# Designing a nanobody against a Ruminococcus helix-turn-helix protein

The target is a DNA-binding helix-turn-helix protein from Ruminococcus, or possibly one domain of it. The site centers on a short loop, D31, I32 and S33, which leads into a helix bearing S35, Y36 and Y39. Nearby are K45, in another loop, and the helical residues V51 and R54.

Target sequence: MIINAKLIGKRIKEVRTARKMPQMLLAEKCDISDSYLSYIECGRKTPSLEVIIRIARELDTTVDSLLEGNQNTDTGTYEKEISEMMNDCSPYEKRVLYEMLHSMKVTIRQNRTLIESEIKTSIKAY

The binder is a 114-residue nanobody, numbered sequentially along its chain rather than by an antibody scheme.

Starting design: QVQLVESGGGLVQAEGSLRLSCLVSGDVSDDATLGWYRQAPGKQREFVARINDKGKLDYADSVRGRFTISKDNSKKTLYLQMGSLQPEDTAVYYCRLRSETSYWGQGTQVTVSS

Predicted structure:
């Protein structure tokens, strides 16, 4: 697996600036040099797991948040948006939304063979 | 692995001078910041001086103008020239290299008598 150092650095910088934490302060708290942190944030150096853990701890976030995109193989994801949409829902509302999503998923899966058959017919015509 | 060995400590009279050395061995990253810290009896370890990979110097207010930090890359040695020493400067002095982690030396005792 190849680690995208630029993506890790971008996430670290985003979280750090959201916390209004100066780069020098974060480097000091993480027991790393200012230049090393600068190189991490611009993607010139890849942090070790230990350094990522220290940074996550000092930024009051998770390692998973800092590795976002390096662990995800999907293109385009709505899971976060759906979760946020459900945050203010009652247990009853969540149950109804779950049942609707389940029914739609079943319907989509049941119709997949028909869609694939139509694609094959279209390719044959050419 | 990085290793740090301090030397040059000892007993010196007030207003005297002393030069501390720190021999750095091992694979040193190009982003390393080198520095000196000290710990007096019963007190927390405090910053004294540092020099970063670009040569930027930083000193604690209590030593500014009296101490000079420098390094010799060819000898892989960090120096602390201490002048106008006072009894308050009595402490164990530690060399520190900081890059992707921190490395500390064993410390060298500096005692300033009146």
């Amino acid at each position: 697996m190849i680690i995208n150092a630029k993506l890790i650095g971008k996430r670290i910088k985003e979280v750090r600036t959201a916390r209004k934490m100066p780069q020098m302060l974060l480097a000091e708290k993480c027991d790393i040099s200012d230049s090393y942190l600068s190189y991490i944030e611009c993607g010139r150096k890849t942090p070790s797991l230990e350094v990522i853990i220290r940074i996550a701890r000092e930024l009051d976030t998770t390692v998973d948040s800092l590795l976002e995109g390096n662990q995800n193989t999907d293109t385009g994801t709505y899971e976060k948006e759906i979760s946020e949409m459900m945050n203010d829902c009652s247990p009853y509302e969540k149950r109804v939304l779950y049942e609707m999503l389940h029914s739609m998923k079943v319907t989509i899966r049941q119709n997949r063979t028909l869609i694939e058959s139509e694609i094959k017919t279209s390719i044959k015509a050419y | 692995q990085v290793q740090l060995v301090e030397s040059g400590g000892g007993l010196v009279q007030a207003e005297g001078s002393l030069r501390l050395s720190c021999l750095v061995s091992g694979d040193v990253s190009d982003d390393a910041t080198l520095g000196w810290y000290r710990q007096a009896p019963g007190k927390q370890r405090e910053f004294v001086a540092r020099i970063n990979d670009k040569g930027k110097l930083d000193y604690a207010d209590s030593v500014r103008g009296r101490f000079t930090i420098s390094k010799d890359n060819s000898k892989k040695t960090l120096y602390l020239q201490m002048g106008s020493l006072q009894p308050e400067d009595t402490a164990v002095y530690y060399c520190r290299l900081r890059s992707e982690t921190s490395y500390w030396g064993q410390g060298t005792q500096v005692t300033v008598s009146s």

Every structure and binding outcome here is a computer prediction, not a laboratory measurement. Each design mutates the current lead, the best binder so far, and is compared with it. Both chains have a D31, so watch whose is meant.

## CDR3 along the target's D31–S33 loop

If we introduce R98→L into the starting nanobody, the model predicts tighter binding. The arginine lies against the target's D31, I32 and S33 and hydrogen bonds to the backbone of I32. Leucine gives up that bond but rests on the same three residues. A compact, nonpolar side chain may cover this patch at less cost than a long, flexible, charged one. This design becomes the current lead.

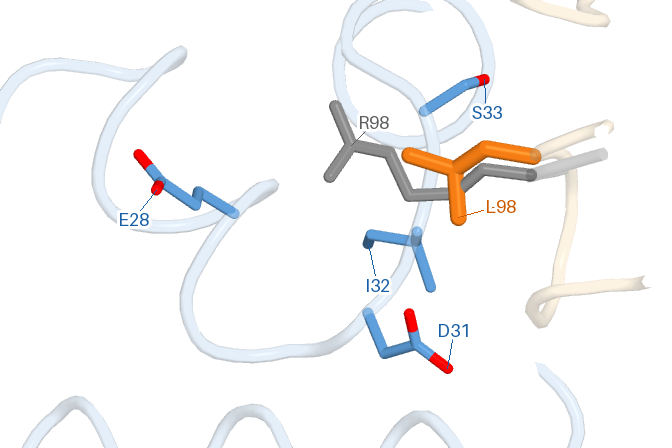
R98→L beside the target's E28, D31, I32 and S33, with the old side chain in gray, the new one in orange and target residues in blue. These views use one predicted model apiece and draw its polar contacts as dashes; a bond that most other predictions lack is treated as absent in the text.

Predicted affinity after S102→A is reduced. Serine hydrogen bonds to the target's D31 through both its backbone and its side chain, whereas alanine merely leans against it. The salt bridge from the binder's R96 to that aspartate also disappears. The small hydroxyl probably helps organize this polar corner, and the lead keeps it.

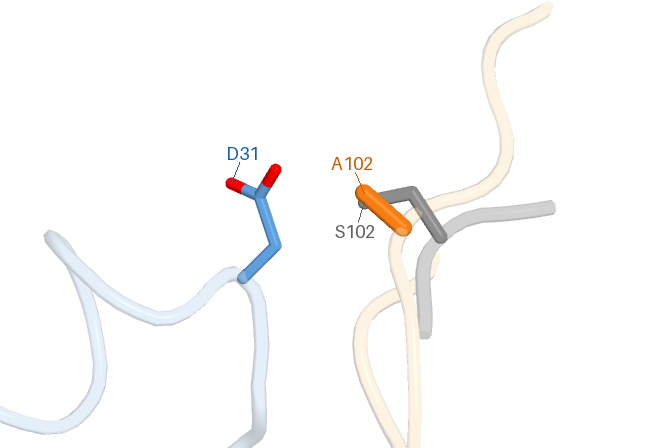
S102→A next to the target's D31.

Following S99→P, the target is expected to be bound far more weakly than by the current lead. The binder's S99 makes a backbone-to-backbone hydrogen bond with the target's S33, and with proline the model finds no convincing placement for the nanobody. Proline lacks an amide hydrogen and restricts the backbone, either of which could spoil this pairing. Serine stays.

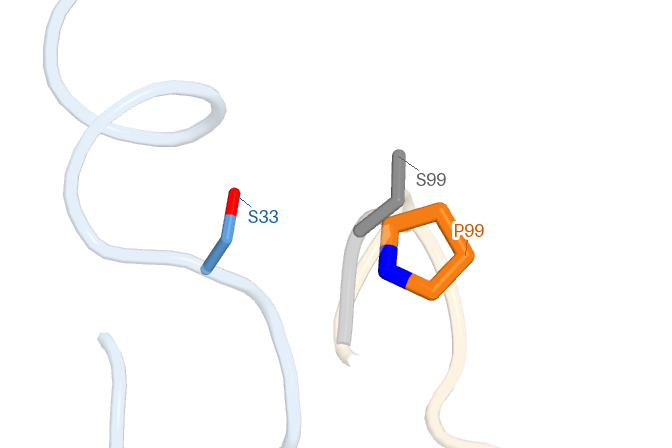
S99→P at the target's S33.

The R96→N variant is predicted to keep roughly the affinity of the current lead. Arginine forms a salt bridge with the target's D31, while the shorter, neutral asparagine makes no lasting contact. The bridge therefore seems to add little, which suggests that its loss was not the main problem with S102→A. With nothing gained, R96 remains.

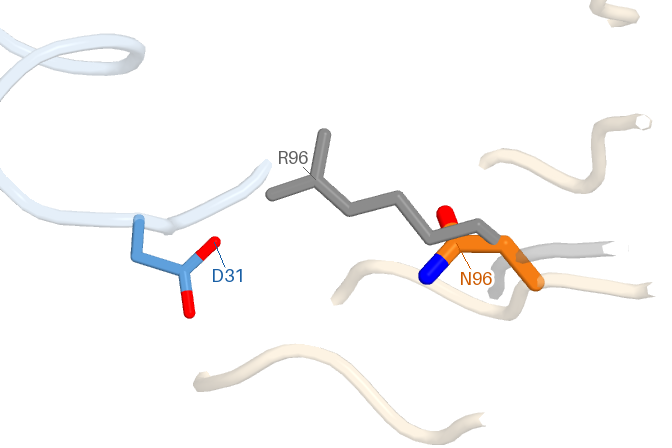
R96→N near the target's D31.

When T101→G is introduced, modelled binding is weakened. Threonine hydrogen bonds to the target's D31, while glycine only grazes D31, I32 and R54. Three other hydrogen bonds go too: from the binder's S29 to the target's K45, from its E100 backbone to R54, and from its S102 backbone to the target's D31. Glycine's flexibility may loosen CDR3 and shift the whole pose. The mutation is dropped.

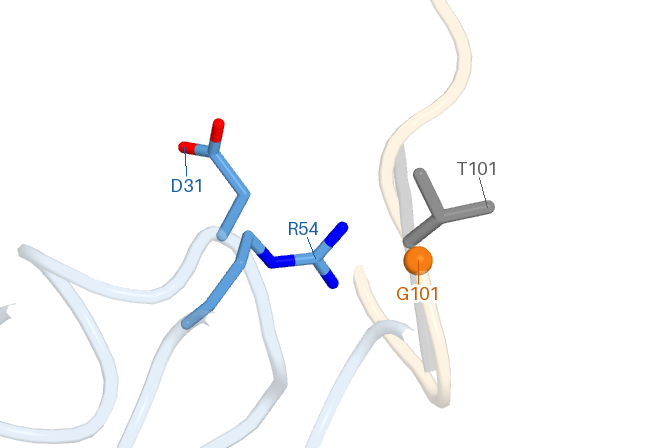
T101→G with the target's D31 and R54.

## CDR1 and CDR3 around the target's S33, R54 and K45

If we introduce T33→P in CDR1, the prediction is much looser binding. The binder's threonine only brushes the target's S33, yet the proline variant has no reliable pose. So light a contact cannot explain this. Proline may instead distort the backbone that supports CDR1, and the lead retains threonine.

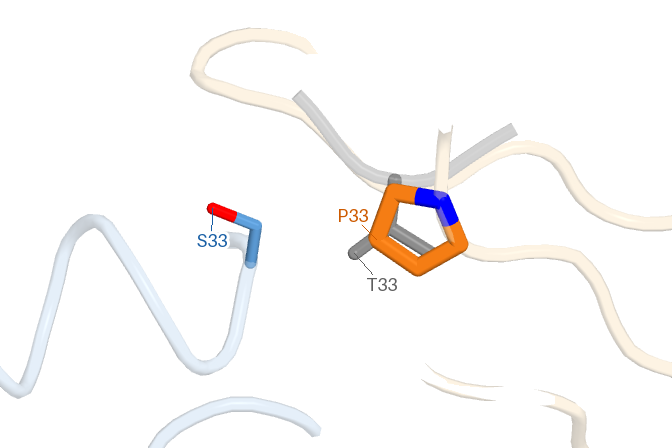
The binder's T33→P opposite the target's S33.

Computed affinity after T101→K is improved. Threonine's hydrogen bond to the target's D31 is lost, and lysine makes only glancing contact with D31 and R54, so the contacts do not explain the gain. Since glycine and lysine both give up that bond, with opposite outcomes, it is probably not what decides this position. The current lead now carries R98→L/T101→K.

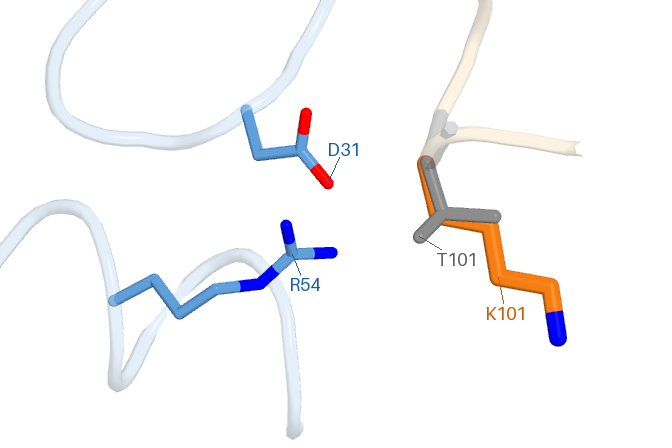
T101→K with the target's D31 and R54.

Following D30→G, the model expects the target to be bound far less well. The binder's D30 forms a salt bridge with the target's K45, and glycine holds no steady contact. The binder's S29 also loses K45, and its D31 comes away from the target's S35 and Y36.

New contacts appear, from the binder's T33 to the target's D34, from E100 to K45 and from S102 to the target's D31, but they do not compensate. The aspartate appears to hold CDR1 in position, and it stays.

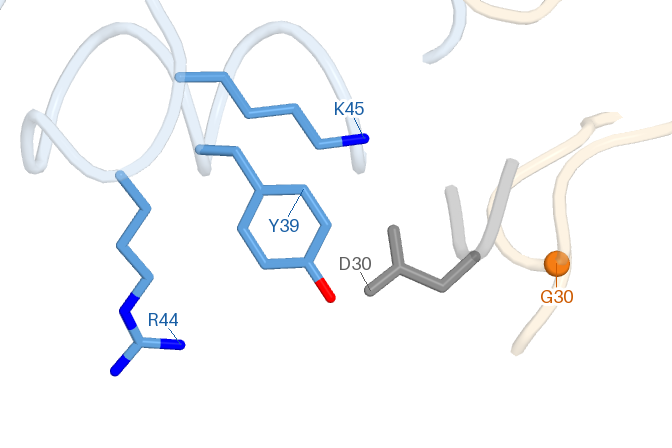
D30→G near the target's Y39, R44 and K45.

## CDR3 side chains facing the target's D31 and I32

The S102→F variant is predicted to lose a great deal of affinity. Phenylalanine rests against the target's D31 in place of serine's hydrogen bonds. Farther away, the binder's S29 and D30 both let go of K45, its D31 leaves S35, and its D53 moves close to the target's D34, a like charge. The ring seems to push the nanobody out of alignment, besides lacking the hydroxyl. The lead is unchanged.

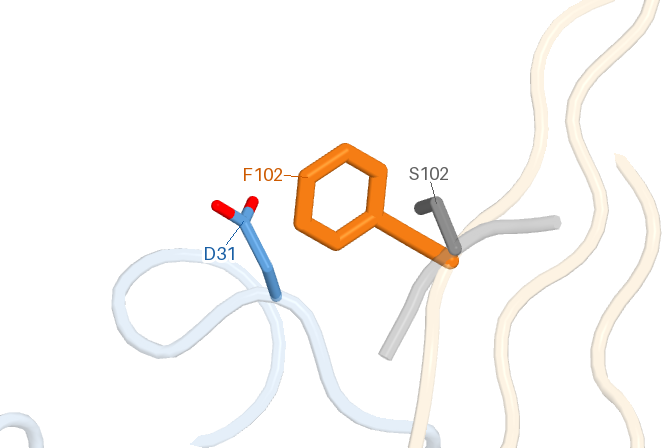
S102→F against the target's D31.

When L98→F is introduced, computed binding is greatly weakened. Leucine covers the target's D31, I32 and S33, but phenylalanine touches only the last two. The binder's S102 loses its hydrogen bonds to the target's D31, and S29 loses its bond to K45, against one new bond from E100 to the target's Y36. Being nonpolar is apparently not enough: a broad, rigid ring seems to fit worse than a branched chain. Leucine stays.

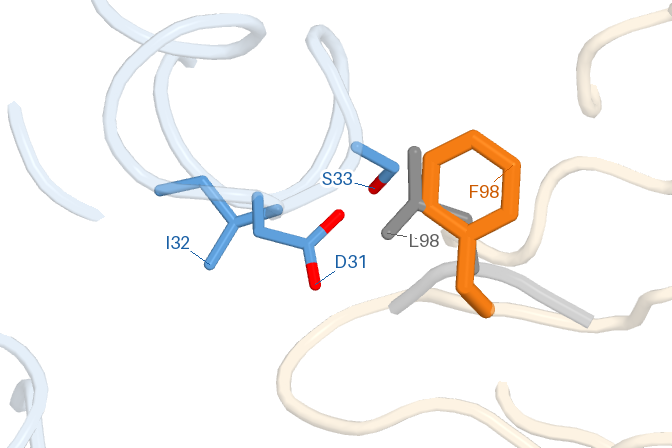
L98→F over the target's D31, I32 and S33.

If we introduce L98→R, restoring the original residue while keeping K101, we see looser predicted binding. Arginine lies on the same three target residues as leucine, regains the hydrogen bond to the I32 backbone and adds a salt bridge with the target's E28. Those extra bonds may not repay the cost of immobilizing arginine and stripping water from it. Leucine is favored with either threonine or lysine at 101, and it is retained.

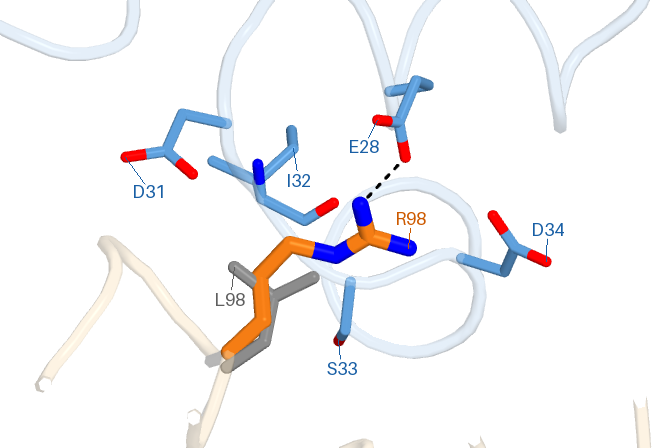
L98→R among the target's E28, D31, I32, S33 and D34.

## Charged contacts at the target's K45 and D31

Modelled affinity after the binder's D31→E is reduced. Glutamate keeps all of aspartate's contacts: the backbone hydrogen bond to the target's S33, the packing against S35, Y36 and Y39, and the salt bridge with K45. However, the binder's neighboring S29 and D30 both lose K45. One extra methylene probably upsets the spacing that lets three residues share one lysine, so the lead keeps aspartate.

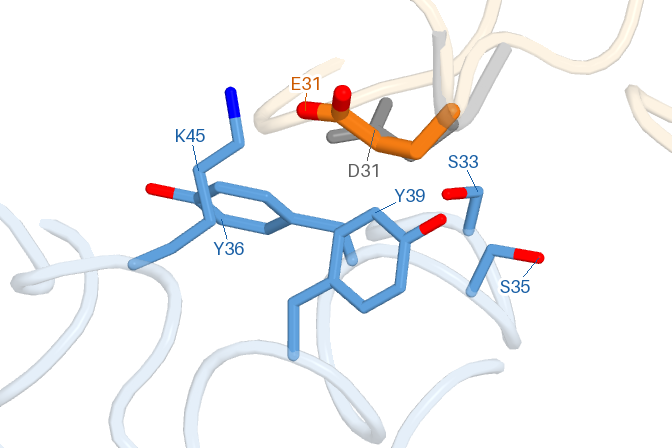
The binder's D31→E with the target's S33, S35, Y36, Y39 and K45.

Following S102→R, the target is predicted to be bound less well than by the current lead. Arginine replaces serine's hydrogen bonds with a salt bridge to the target's D31, while the binder's R96 loses its own bridge to that residue. One charge pair simply displaces another. Alanine, phenylalanine and arginine all fall short here, which points to a need for serine's short-range hydrogen bonding. S102 remains.

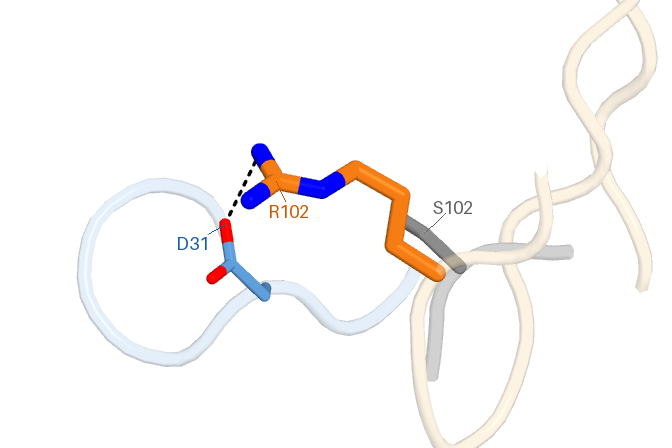
S102→R beside the target's D31.

The D30→M variant is expected to lose much of its affinity. Methionine cannot form aspartate's salt bridge with the target's K45, and the model settles on no trustworthy pose. Since a sizable neutral side chain does not make up for what glycine lacked, the negative charge is likely what matters. The mutation is discarded.

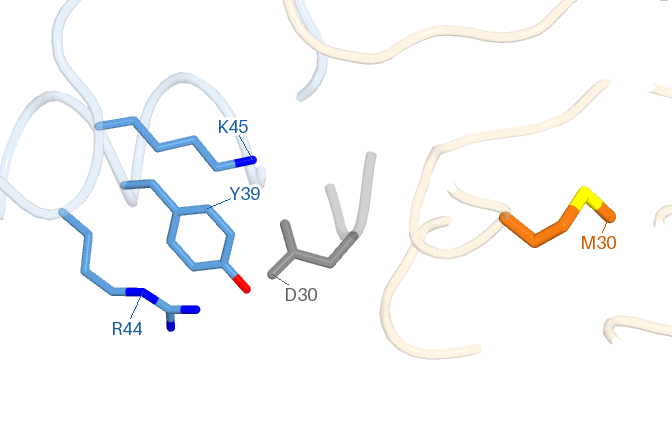
D30→M, overlaid on the current lead's pose, near the target's Y39, R44 and K45.

## Around the target's S35 and Y36

When E100→D is introduced, predicted binding is left essentially unchanged. Both residues sit against the target's Y36 and hydrogen bond to R54 through their backbone. A backbone bond does not depend directly on side-chain length, which may be why this swap is tolerated when the reverse swap at the binder's D31 is not. The lead keeps E100.

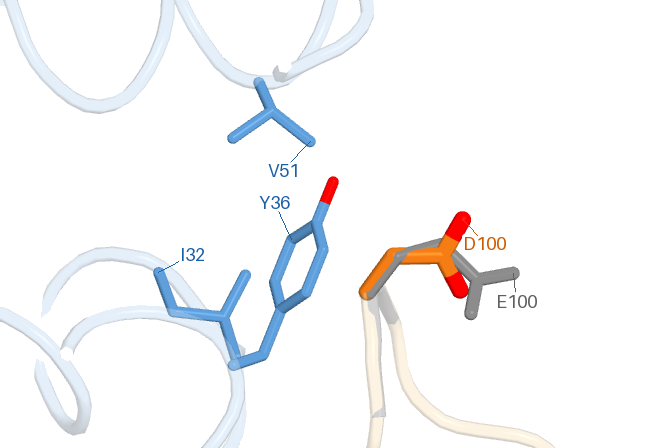
E100→D among the target's I32, Y36 and V51.

If we introduce K54→S in CDR2, predicted binding holds about steady. The binder's lysine hydrogen bonds to the target's S35, and serine makes no persistent contact. A bond at the tip of a flexible side chain may be worth little, especially as the binder's D53 also engages S35 in the lead. K54 is kept.

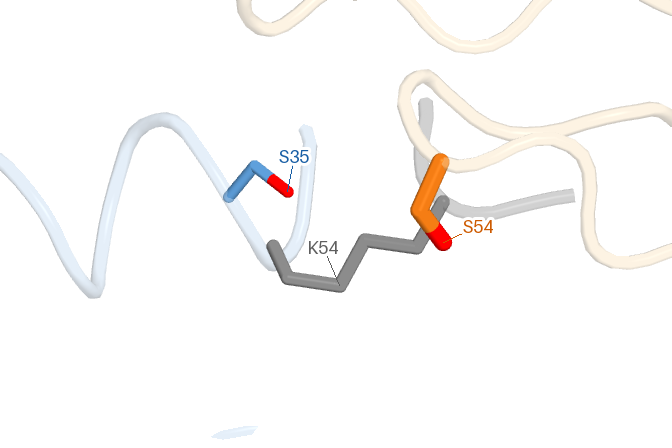
The binder's K54→S near the target's S35.

## What this target wants from a binder

The best design overall is R98→L/T101→K. It is predicted to bind far better than the starting nanobody, with a confidently modelled interface.

Final design: QVQLVESGGGLVQAEGSLRLSCLVSGDVSDDATLGWYRQAPGKQREFVARINDKGKLDYADSVRGRFTISKDNSKKTLYLQMGSLQPEDTAVYYCRLLSEKSYWGQGTQVTVSS

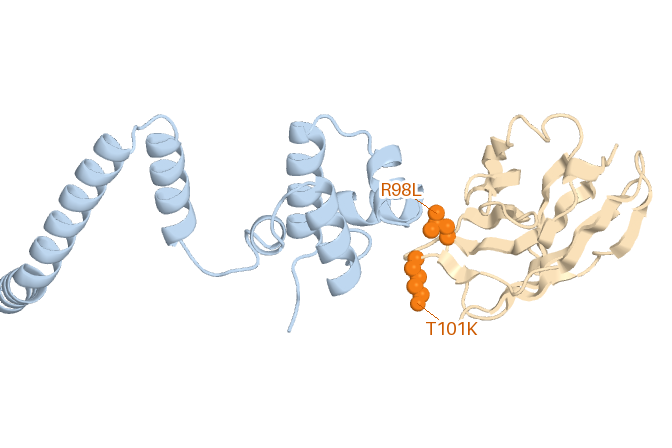
The final complex, with the target in pale blue, the binder in pale orange and the mutated side chains, L98 and K101, as orange spheres.

The predictions favor two anchors. In CDR1, the binder's S29, D30 and D31 gather around the target's K45, with the binder's D31 also lying against S35, Y36 and Y39. Keep aspartate at both 30 and 31, since charge seems to matter at the first and length at the second.

In CDR3, they favor leucine at 98 over the target's D31–S33 loop, a backbone at 99 that can pair with S33, and serine at 102 to hydrogen bond with the target's D31. Lysine is preferred at 101, though its contacts do not show why. Other binder positions look more forgiving: 96 accepts asparagine, 100 takes either acid, and 54 accepts serine.

The predictions argue against proline at the binder's 33 or 99, glycine at 30 or 101, methionine at 30, and phenylalanine or arginine at 98 or 102. Throughout, they favor side chains that fit closely and leave both anchors in place over ones that merely offer another polar bond.